# Mutating a minibinder against a DUF192 domain-containing protein

The starting design was a 70-residue minibinder that lay with one β-strand along a DUF192 domain-containing protein from Rhodobacterales. All structures and binding outcomes here were predicted by computer, and none was measured.

Target sequence: MIRAALCLLVWLTGATALWAETCREDELRLRGSGSELRFTIELAQSPEERAQGLMFRESLPRGAGMLFVFEHPQRVAFWMKNTLIPLDLIFVDQSGTVTRVHPNAIPHDETPIPGGDAVFAVLEINGGLAARYGIAPGTQMQHKVFSDGPAAWPC

Starting binder sequence: QKKKKKIYYFSIEFNGWTMPGAIEAKDKEAFLKRVKKVYKKLKATFNDDDPDSDFKLKIGKPDKFEVIKQ

The two are predicted to dock like this:
Amino acid sequence: MIRAALCLLVWLTGATALWAETCREDELRLRGSGSELRFTIELAQSPEERAQGLMFRESLPRGAGMLFVFEHPQRVAFWMKNTLIPLDLIFVDQSGTVTRVHPNAIPHDETPIPGGDAVFAVLEINGGLAARYGIAPGTQMQHKVFSDGPAAWPC
Amino acid sequence: QKKKKKIYYFSIEFNGWTMPGAIEAKDKEAFLKRVKKVYKKLKATFNDDDPDSDFKLKIGKPDKFEVIKQ
């Protein structure tokens, strides 16, 4: 009876742990590109984190990325200064819907890359993956950062 | 050889656009000179030839930004 009660408690705590992993801070899910995609992400939410970005990174794992998050939708431009690897820049509105993809941004290129008029977040991943996985305008993202607006794909 | 460069984290606000960035420079004067070059590229990229257009620059660490007017 005591061991059966401990198993029930572990089951209940296990269930809450599984629920807590549904929208993890370090995981970004994408749909509408074919199969569901998952990236392990770093968040860049502060002005300094966004300004640093992926500068000086010599590599990114294939399943990794950085999600830049702004305080509100706005016009944003990005650049590739001090960025050593080619990246796909994926611009996202407040609902988590992809609005523009800039593929294969050129390392070290200081030319500004405009993202659009109502950008809330930007996903940076290894160059070429957006084309490979079919990430395009209309692709939807799931992450807690989109919860404050009407999310297209809620947690 | 002994030159110590700092990384200046910034955000340029111009004509409704926001561009985050970081530049290595030895001091604030050198940094500001380089930021003006970035601003010129922004104007060119967005075809802004308004002589009265200006930019707002935010410089700082994560929780402390200094606003510098041009």

The binder's second strand ran through the middle of the interface, with its Thr18 making backbone hydrogen bonds to target Arg75 and Ala77. On one side, the binder's first helix covered target Trp79, Pro112 and Pro114. On the other, binder Tyr9 met a target helix carrying Glu48, Ala51 and Gln52.

Each variant was made from, and compared with, the best design so far, called the reference. At first this was the starting design.

## Threonine 18 to valine

Mutating threonine 18 to valine, in the binder's second strand, was predicted to be tolerated, with computed binding about unchanged. Valine lost threonine's hydrogen bond to target Gln74 but still rested against that residue, and the backbone bonds to target Arg75 and Ala77 survived. The two side chains have similar shapes, so the hydroxyl group appeared dispensable. With no gain, the reference kept threonine.

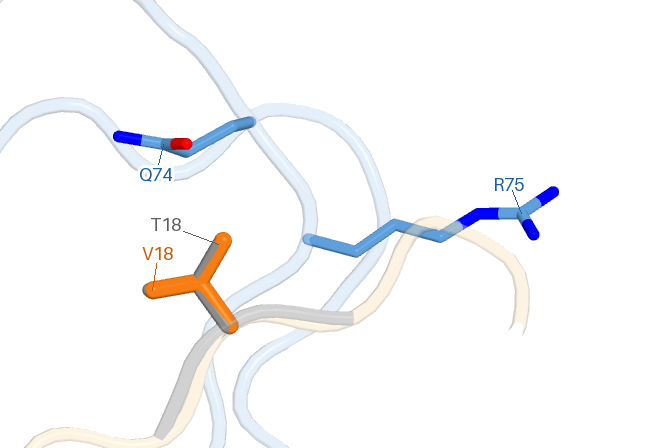
Threonine 18 to valine, with the old side chain in gray, the new one in orange, and target Gln74 and Arg75 in blue. These views use one predicted model apiece and draw its polar contacts as dashes; the description keeps to bonds found in a majority of the models.

## Leucine 42 to glutamate

Changing leucine 42 to glutamate, in the binder's first helix, sent computed binding sharply down. Leucine had lain against target Pro112, whereas the variant could not be placed reliably on the target. A proline ring offers a nonpolar surface and no hydrogen bond donor, probably making it a poor partner for a carboxylate. Leucine stayed.

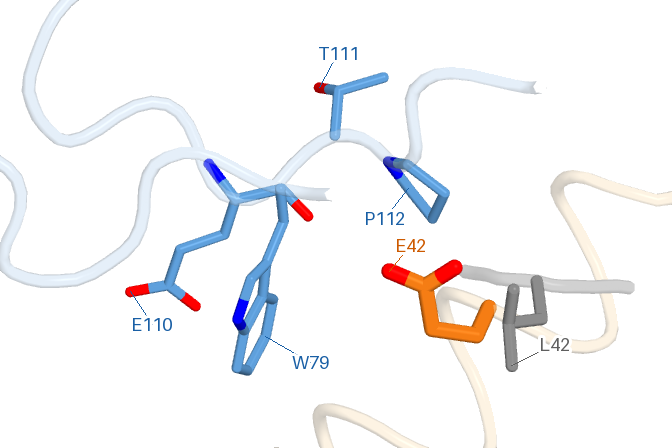
Leucine 42 to glutamate, overlaid on the reference pose near target Trp79, Glu110 and Pro112.

## Threonine 18 to glutamate

The mutation of binder threonine 18 to glutamate was predicted to be damaging. Threonine had hydrogen bonded to target Gln74 and the adjoining backbone, but no dependable arrangement emerged with glutamate. The nearby positive charge of target Arg75 was apparently not enough to make an acid useful, and the mutation was dropped.

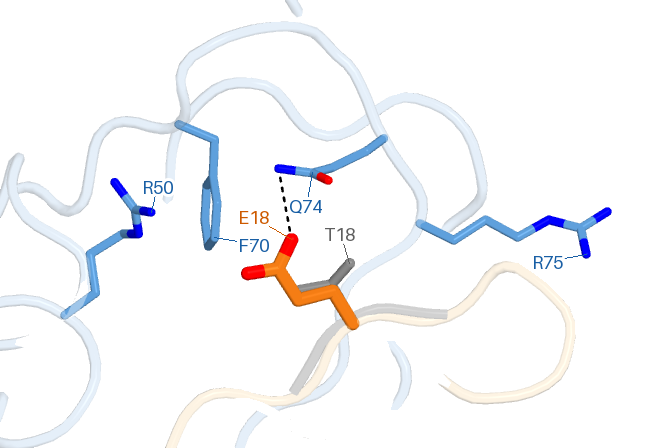
Threonine 18 to glutamate, with target Arg50, Phe70, Gln74 and Arg75.

## Threonine 18 to lysine

Computed binding went down on changing binder threonine 18 to lysine. The strand pairing with target Arg75 and Ala77 gave way to an uncertain placement. Since both charges had fared poorly, the sign of the charge alone seemed unlikely to be the cause. The reference was unchanged.

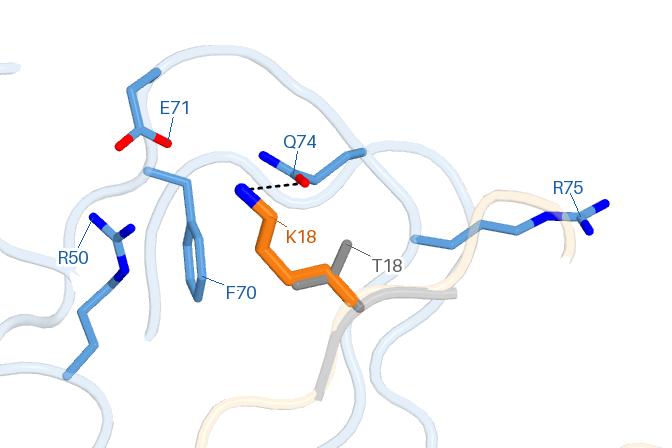
Threonine 18 to lysine, among target Arg50, Phe70, Glu71, Gln74 and Arg75.

## Threonine 18 to arginine

Taking binder threonine 18 to arginine was predicted to be damaging. Threonine's hydrogen bonds had no clear replacement, because the modelled complex was unreliable. Together, the variants here suggested a preference for short, uncharged, β-branched residues, which favor the extended backbone needed for strand pairing. Threonine was retained.

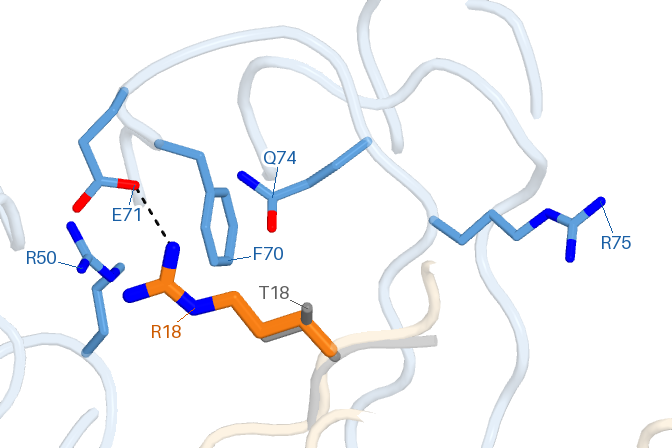
Threonine 18 to arginine, beside target Arg50, Phe70, Glu71, Gln74 and Arg75.

## Tyrosine 9 to histidine

Changing tyrosine 9 to histidine, in the binder's first strand, was predicted to be advantageous. Like tyrosine, histidine sat against target Glu48, Ala51 and Gln52 and hydrogen bonded to Gln52. Elsewhere, binder Ile7 gained a contact with target Phe56.

The unchanged partners at position 9 did not explain the gain, although a smaller ring may have let the strand settle more comfortably against the target. This variant became the reference, and His9 was carried forward.

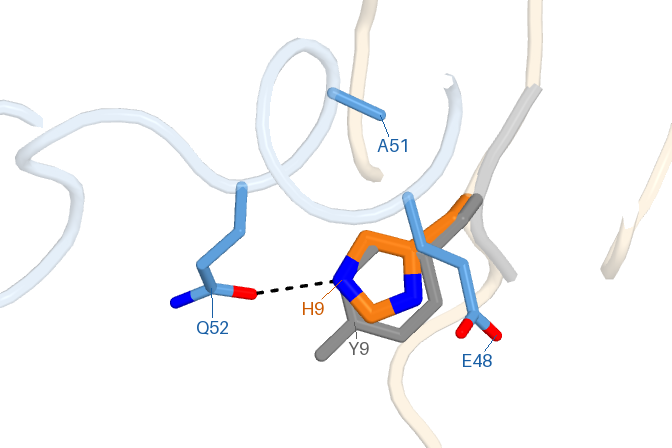
Tyrosine 9 to histidine, with target Glu48, Ala51 and Gln52.

## Proline 20 to aspartate

Mutating proline 20 to aspartate, in the binder's second strand, was predicted to be severely damaging. Proline had nestled against target Arg50 and Phe78, while the variant had no convincing position on the target. Aspartate can pair with arginine, but losing a rigid, nonpolar ring beside the phenylalanine probably mattered more. Proline remained.

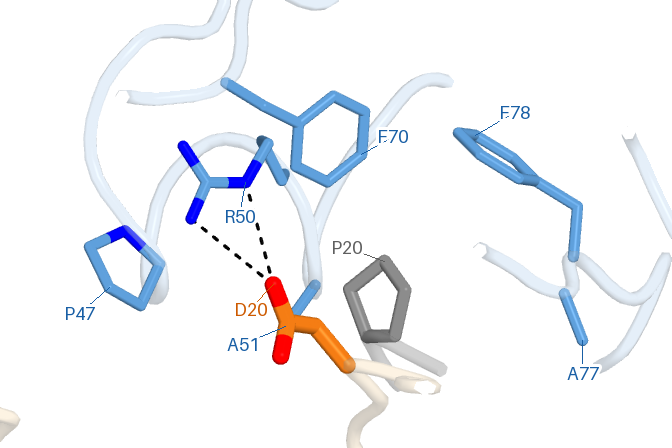
Proline 20 to aspartate, with surrounding target residues including Arg50, Phe70 and Phe78.

## Glutamate 24 to phenylalanine

With the mutation of glutamate 24 to phenylalanine, further along the same binder strand, computed binding went down steeply. Glutamate had only grazed target Phe56 and Asn82. An aromatic ring might in principle stack with Phe56, but no trustworthy complex was obtained. The sparse original contacts did not account for so large a loss, and the variant was set aside.

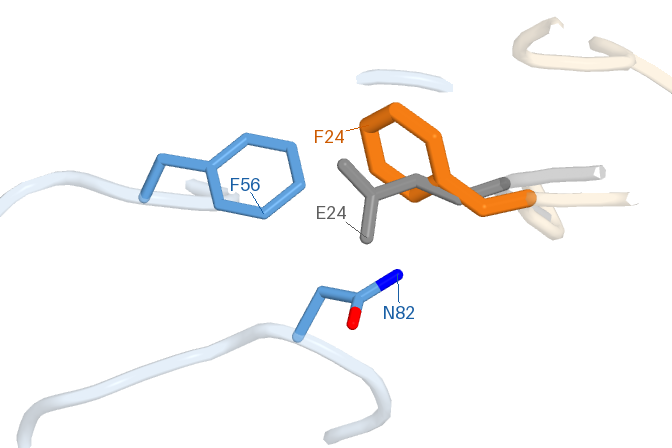
Glutamate 24 to phenylalanine, near target Phe56 and Asn82.

## Valine 38 to tryptophan

The change of valine 38 to tryptophan, in the binder's first helix, was predicted to be highly damaging. Valine had touched target Trp79, and the variant's placement was uncertain. Binder Phe10, Met19 and Ile23 already gathered around that target ring, so there was probably no room for a bulky indole. The reference kept valine.

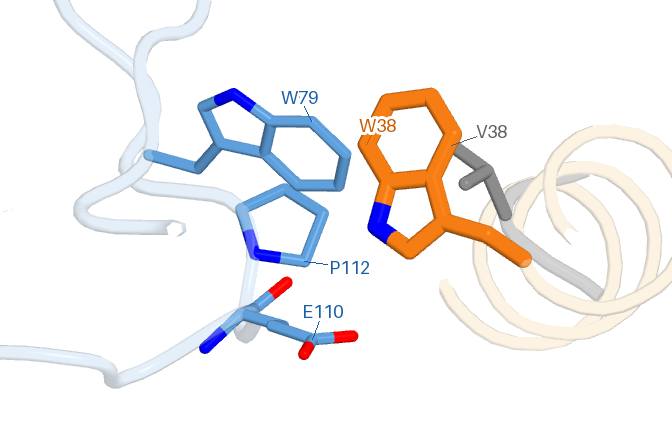
Valine 38 to tryptophan, laid onto the reference pose with target Trp79, Glu110 and Pro112.

## Tryptophan 17 to valine

Mutating tryptophan 17 to valine, in the binder's second strand, brought computed binding down. Tryptophan had spanned target Arg75, Val76, Pro114 and Gly116, whereas valine reached only Arg75. New contacts of binder Thr45 with target Pro114 and binder Phe46 with target Arg75 did not compensate. The broad ring seemed valuable for bridging separate stretches of the target chain, and it was kept.

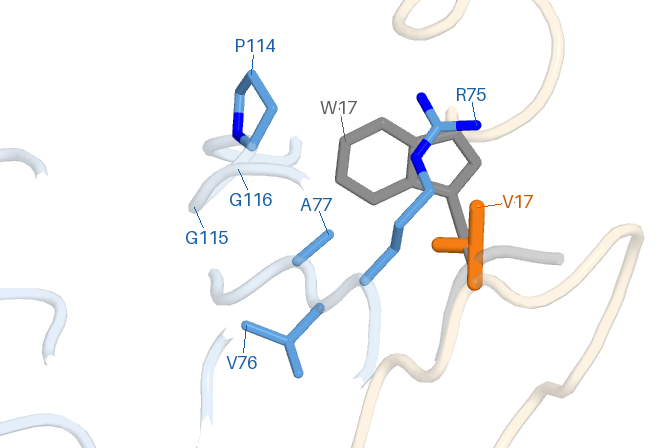
Tryptophan 17 to valine, with target Arg75 to Ala77 and Pro114 to Gly116.

## Tryptophan 17 to aspartate

Changing binder tryptophan 17 to aspartate was predicted to be strongly damaging. The ring's reach from target Arg75 to Pro114 was gone, and the binder no longer had a well-defined position. Aspartate presumably added the cost of a charge on a largely nonpolar patch to the lost coverage seen with valine. Tryptophan stayed.

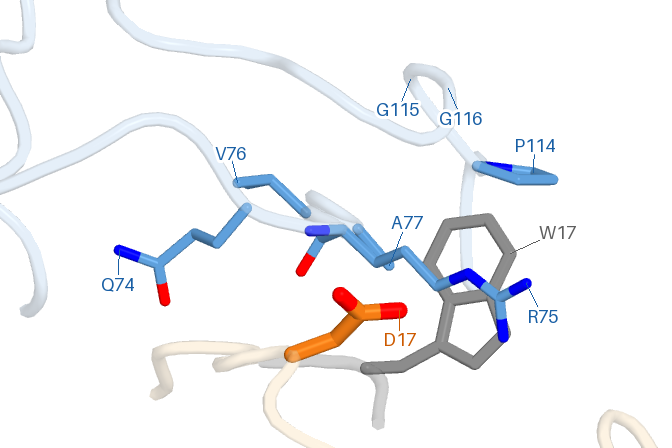
Tryptophan 17 to aspartate, superimposed on the reference pose near target Arg75, Val76, Pro114 and Gly116.

## Glutamate 24 to aspartate

Shortening binder glutamate 24 to aspartate made computed binding go down. Where glutamate had brushed target Phe56 and Asn82, aspartate formed a hydrogen bond to Asn82, so the contacts offered no clear reason for the loss. An added hydrogen bond need not help, since both partners give up bonds to water to form it. Glutamate was retained.

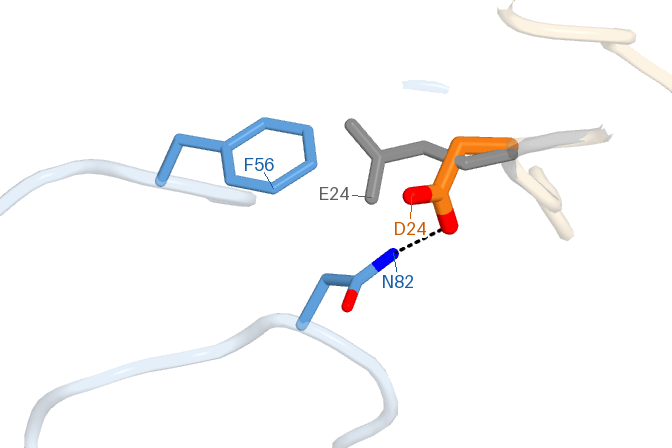
Glutamate 24 to aspartate, beside target Phe56 and Asn82.

## Histidine 9 to glutamate

Computed binding went far down on mutating binder histidine 9 to glutamate. Histidine had leaned on the target helix and hydrogen bonded to its Gln52, but the variant yielded no reliable docking. Repulsion from target Glu48 was a plausible cause, as was losing the flat ring that tyrosine and histidine share. His9 remained in the reference.

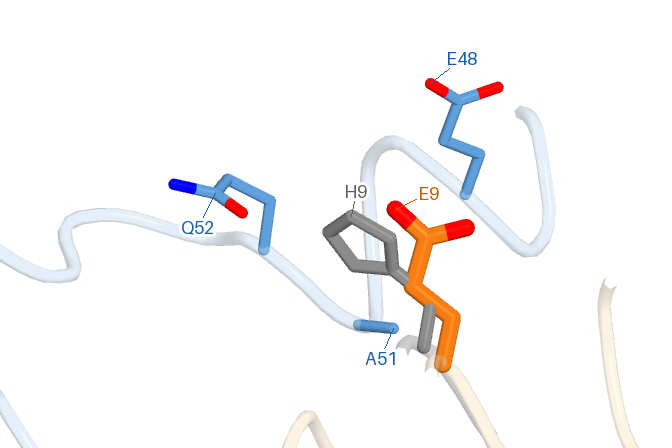
Histidine 9 to glutamate, next to target Glu48, Ala51 and Gln52.

## Alanine 22 to tryptophan

Enlarging alanine 22 to tryptophan, in the binder's second strand, was predicted to be very damaging. Alanine's methyl group had met target Met55, while the variant could not be positioned with confidence. The indole probably needed more space than this close approach allowed, and the mutation was discarded.

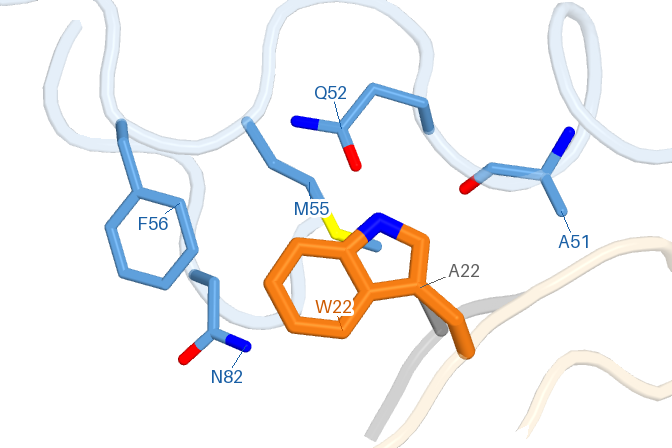
Alanine 22 to tryptophan, among target Ala51, Gln52, Met55, Phe56 and Asn82.

## Alanine 22 to leucine

The mutation of binder alanine 22 to leucine drove computed binding down by a large margin. Alanine's contact with target Met55 again gave way to an uncertain complex. Leucine ordinarily suits a methionine neighbor, so size seemed to be the limit here. The reference kept alanine.

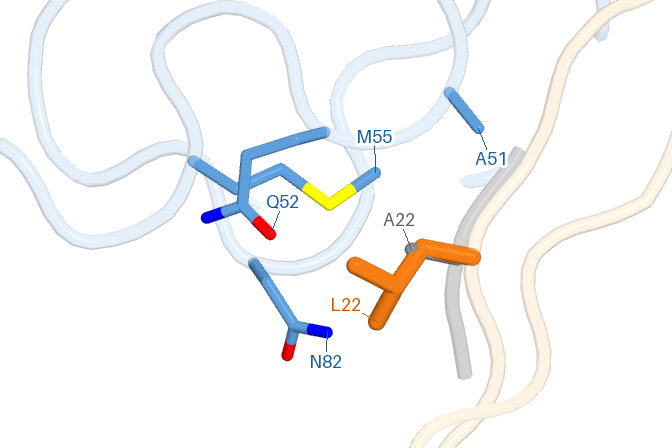
Alanine 22 to leucine, with target Ala51, Gln52, Met55 and Asn82.

## Glycine 60 to isoleucine

Changing glycine 60 to isoleucine, in the binder's third strand, sent computed binding sharply up. Glycine had scarcely reached target Glu48, whereas isoleucine lay against both Pro47 and Glu48. Binder Lys61 also gained a salt bridge to target Glu48. Further away, binder Lys41 and Thr45 made new packing contacts with target Glu110 and Pro114, respectively, while binder Ile7 lost its contact with target Phe56.

Isoleucine probably filled unused space, and replacing flexible glycine with a β-branched residue may also have steadied the strand. This variant, carrying His9 and Ile60, became the reference.

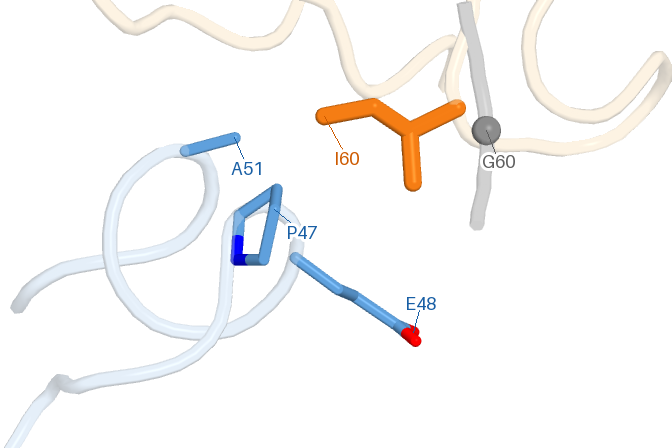
Glycine 60 to isoleucine, near target Pro47, Glu48 and Ala51.

## Leucine 42 to tyrosine

Mutating binder leucine 42 to tyrosine was predicted to be severely damaging. Tyrosine still touched target Pro112, but contacts shifted elsewhere. Binder Asn15 gained a backbone hydrogen bond to target Arg75, binder Arg34 a salt bridge to target Glu110, and binder Phe46 a contact with target Pro112. Meanwhile, binder Ile23, Lys41 and Lys61 lost their packing against target Lys81, Glu110 and Glu48, respectively.

The larger ring may have disturbed the binder's seating, though these exchanges did not clearly explain the size of the loss. Leucine was kept.

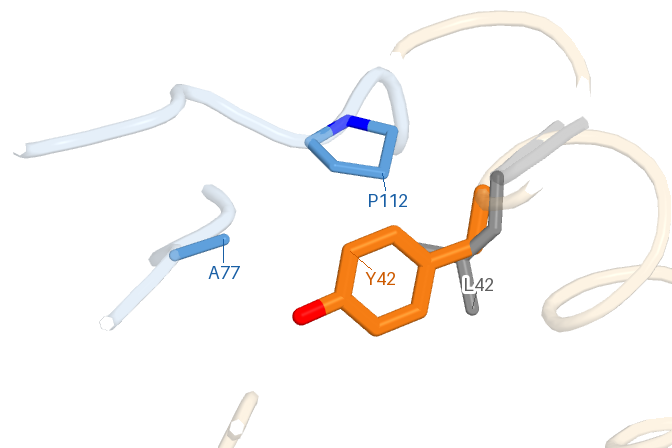
Leucine 42 to tyrosine, with target Ala77 and Pro112.

## The resulting design

The best design combined tyrosine 9 to histidine with glycine 60 to isoleucine. Its computed binding was far above that of the starting design, and its interface was predicted with confidence.

Final binder sequence: QKKKKKIYHFSIEFNGWTMPGAIEAKDKEAFLKRVKKVYKKLKATFNDDDPDSDFKLKIIKPDKFEVIKQ

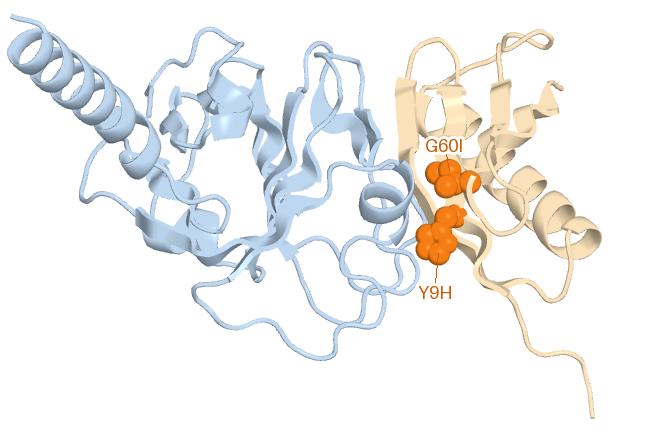
The whole final complex, with the target in pale blue, the binder in pale orange, and the side chains of binder His9 and Ile60 as orange spheres.

## What this target wanted from a binder

The predictions favored a central strand paired with the backbone of target Arg75 and Ala77. Along this binder strand, they preferred a broad tryptophan at position 17, a short β-branched threonine or valine at 18, proline at 20 beside target Phe78, and a small alanine at 22 against target Met55. Glutamate was the best residue tried at 24, for unclear reasons.

On the binder helix, the predictions favored moderately sized aliphatic side chains, with Val38 on target Trp79 and Leu42 on target Pro112. Both gains in computed binding came from mutations facing the target helix from Pro47 to Gln52, where the binder benefited from a compact, hydrogen-bonding ring at position 9 and a branched nonpolar side chain at 60.

The changes to avoid, according to these predictions, were acidic residues at binder positions 9, 17, 20 and 42, long charged residues at 18, a smaller side chain at 17 or 24, and added bulk at 22, 24, 38 or 42.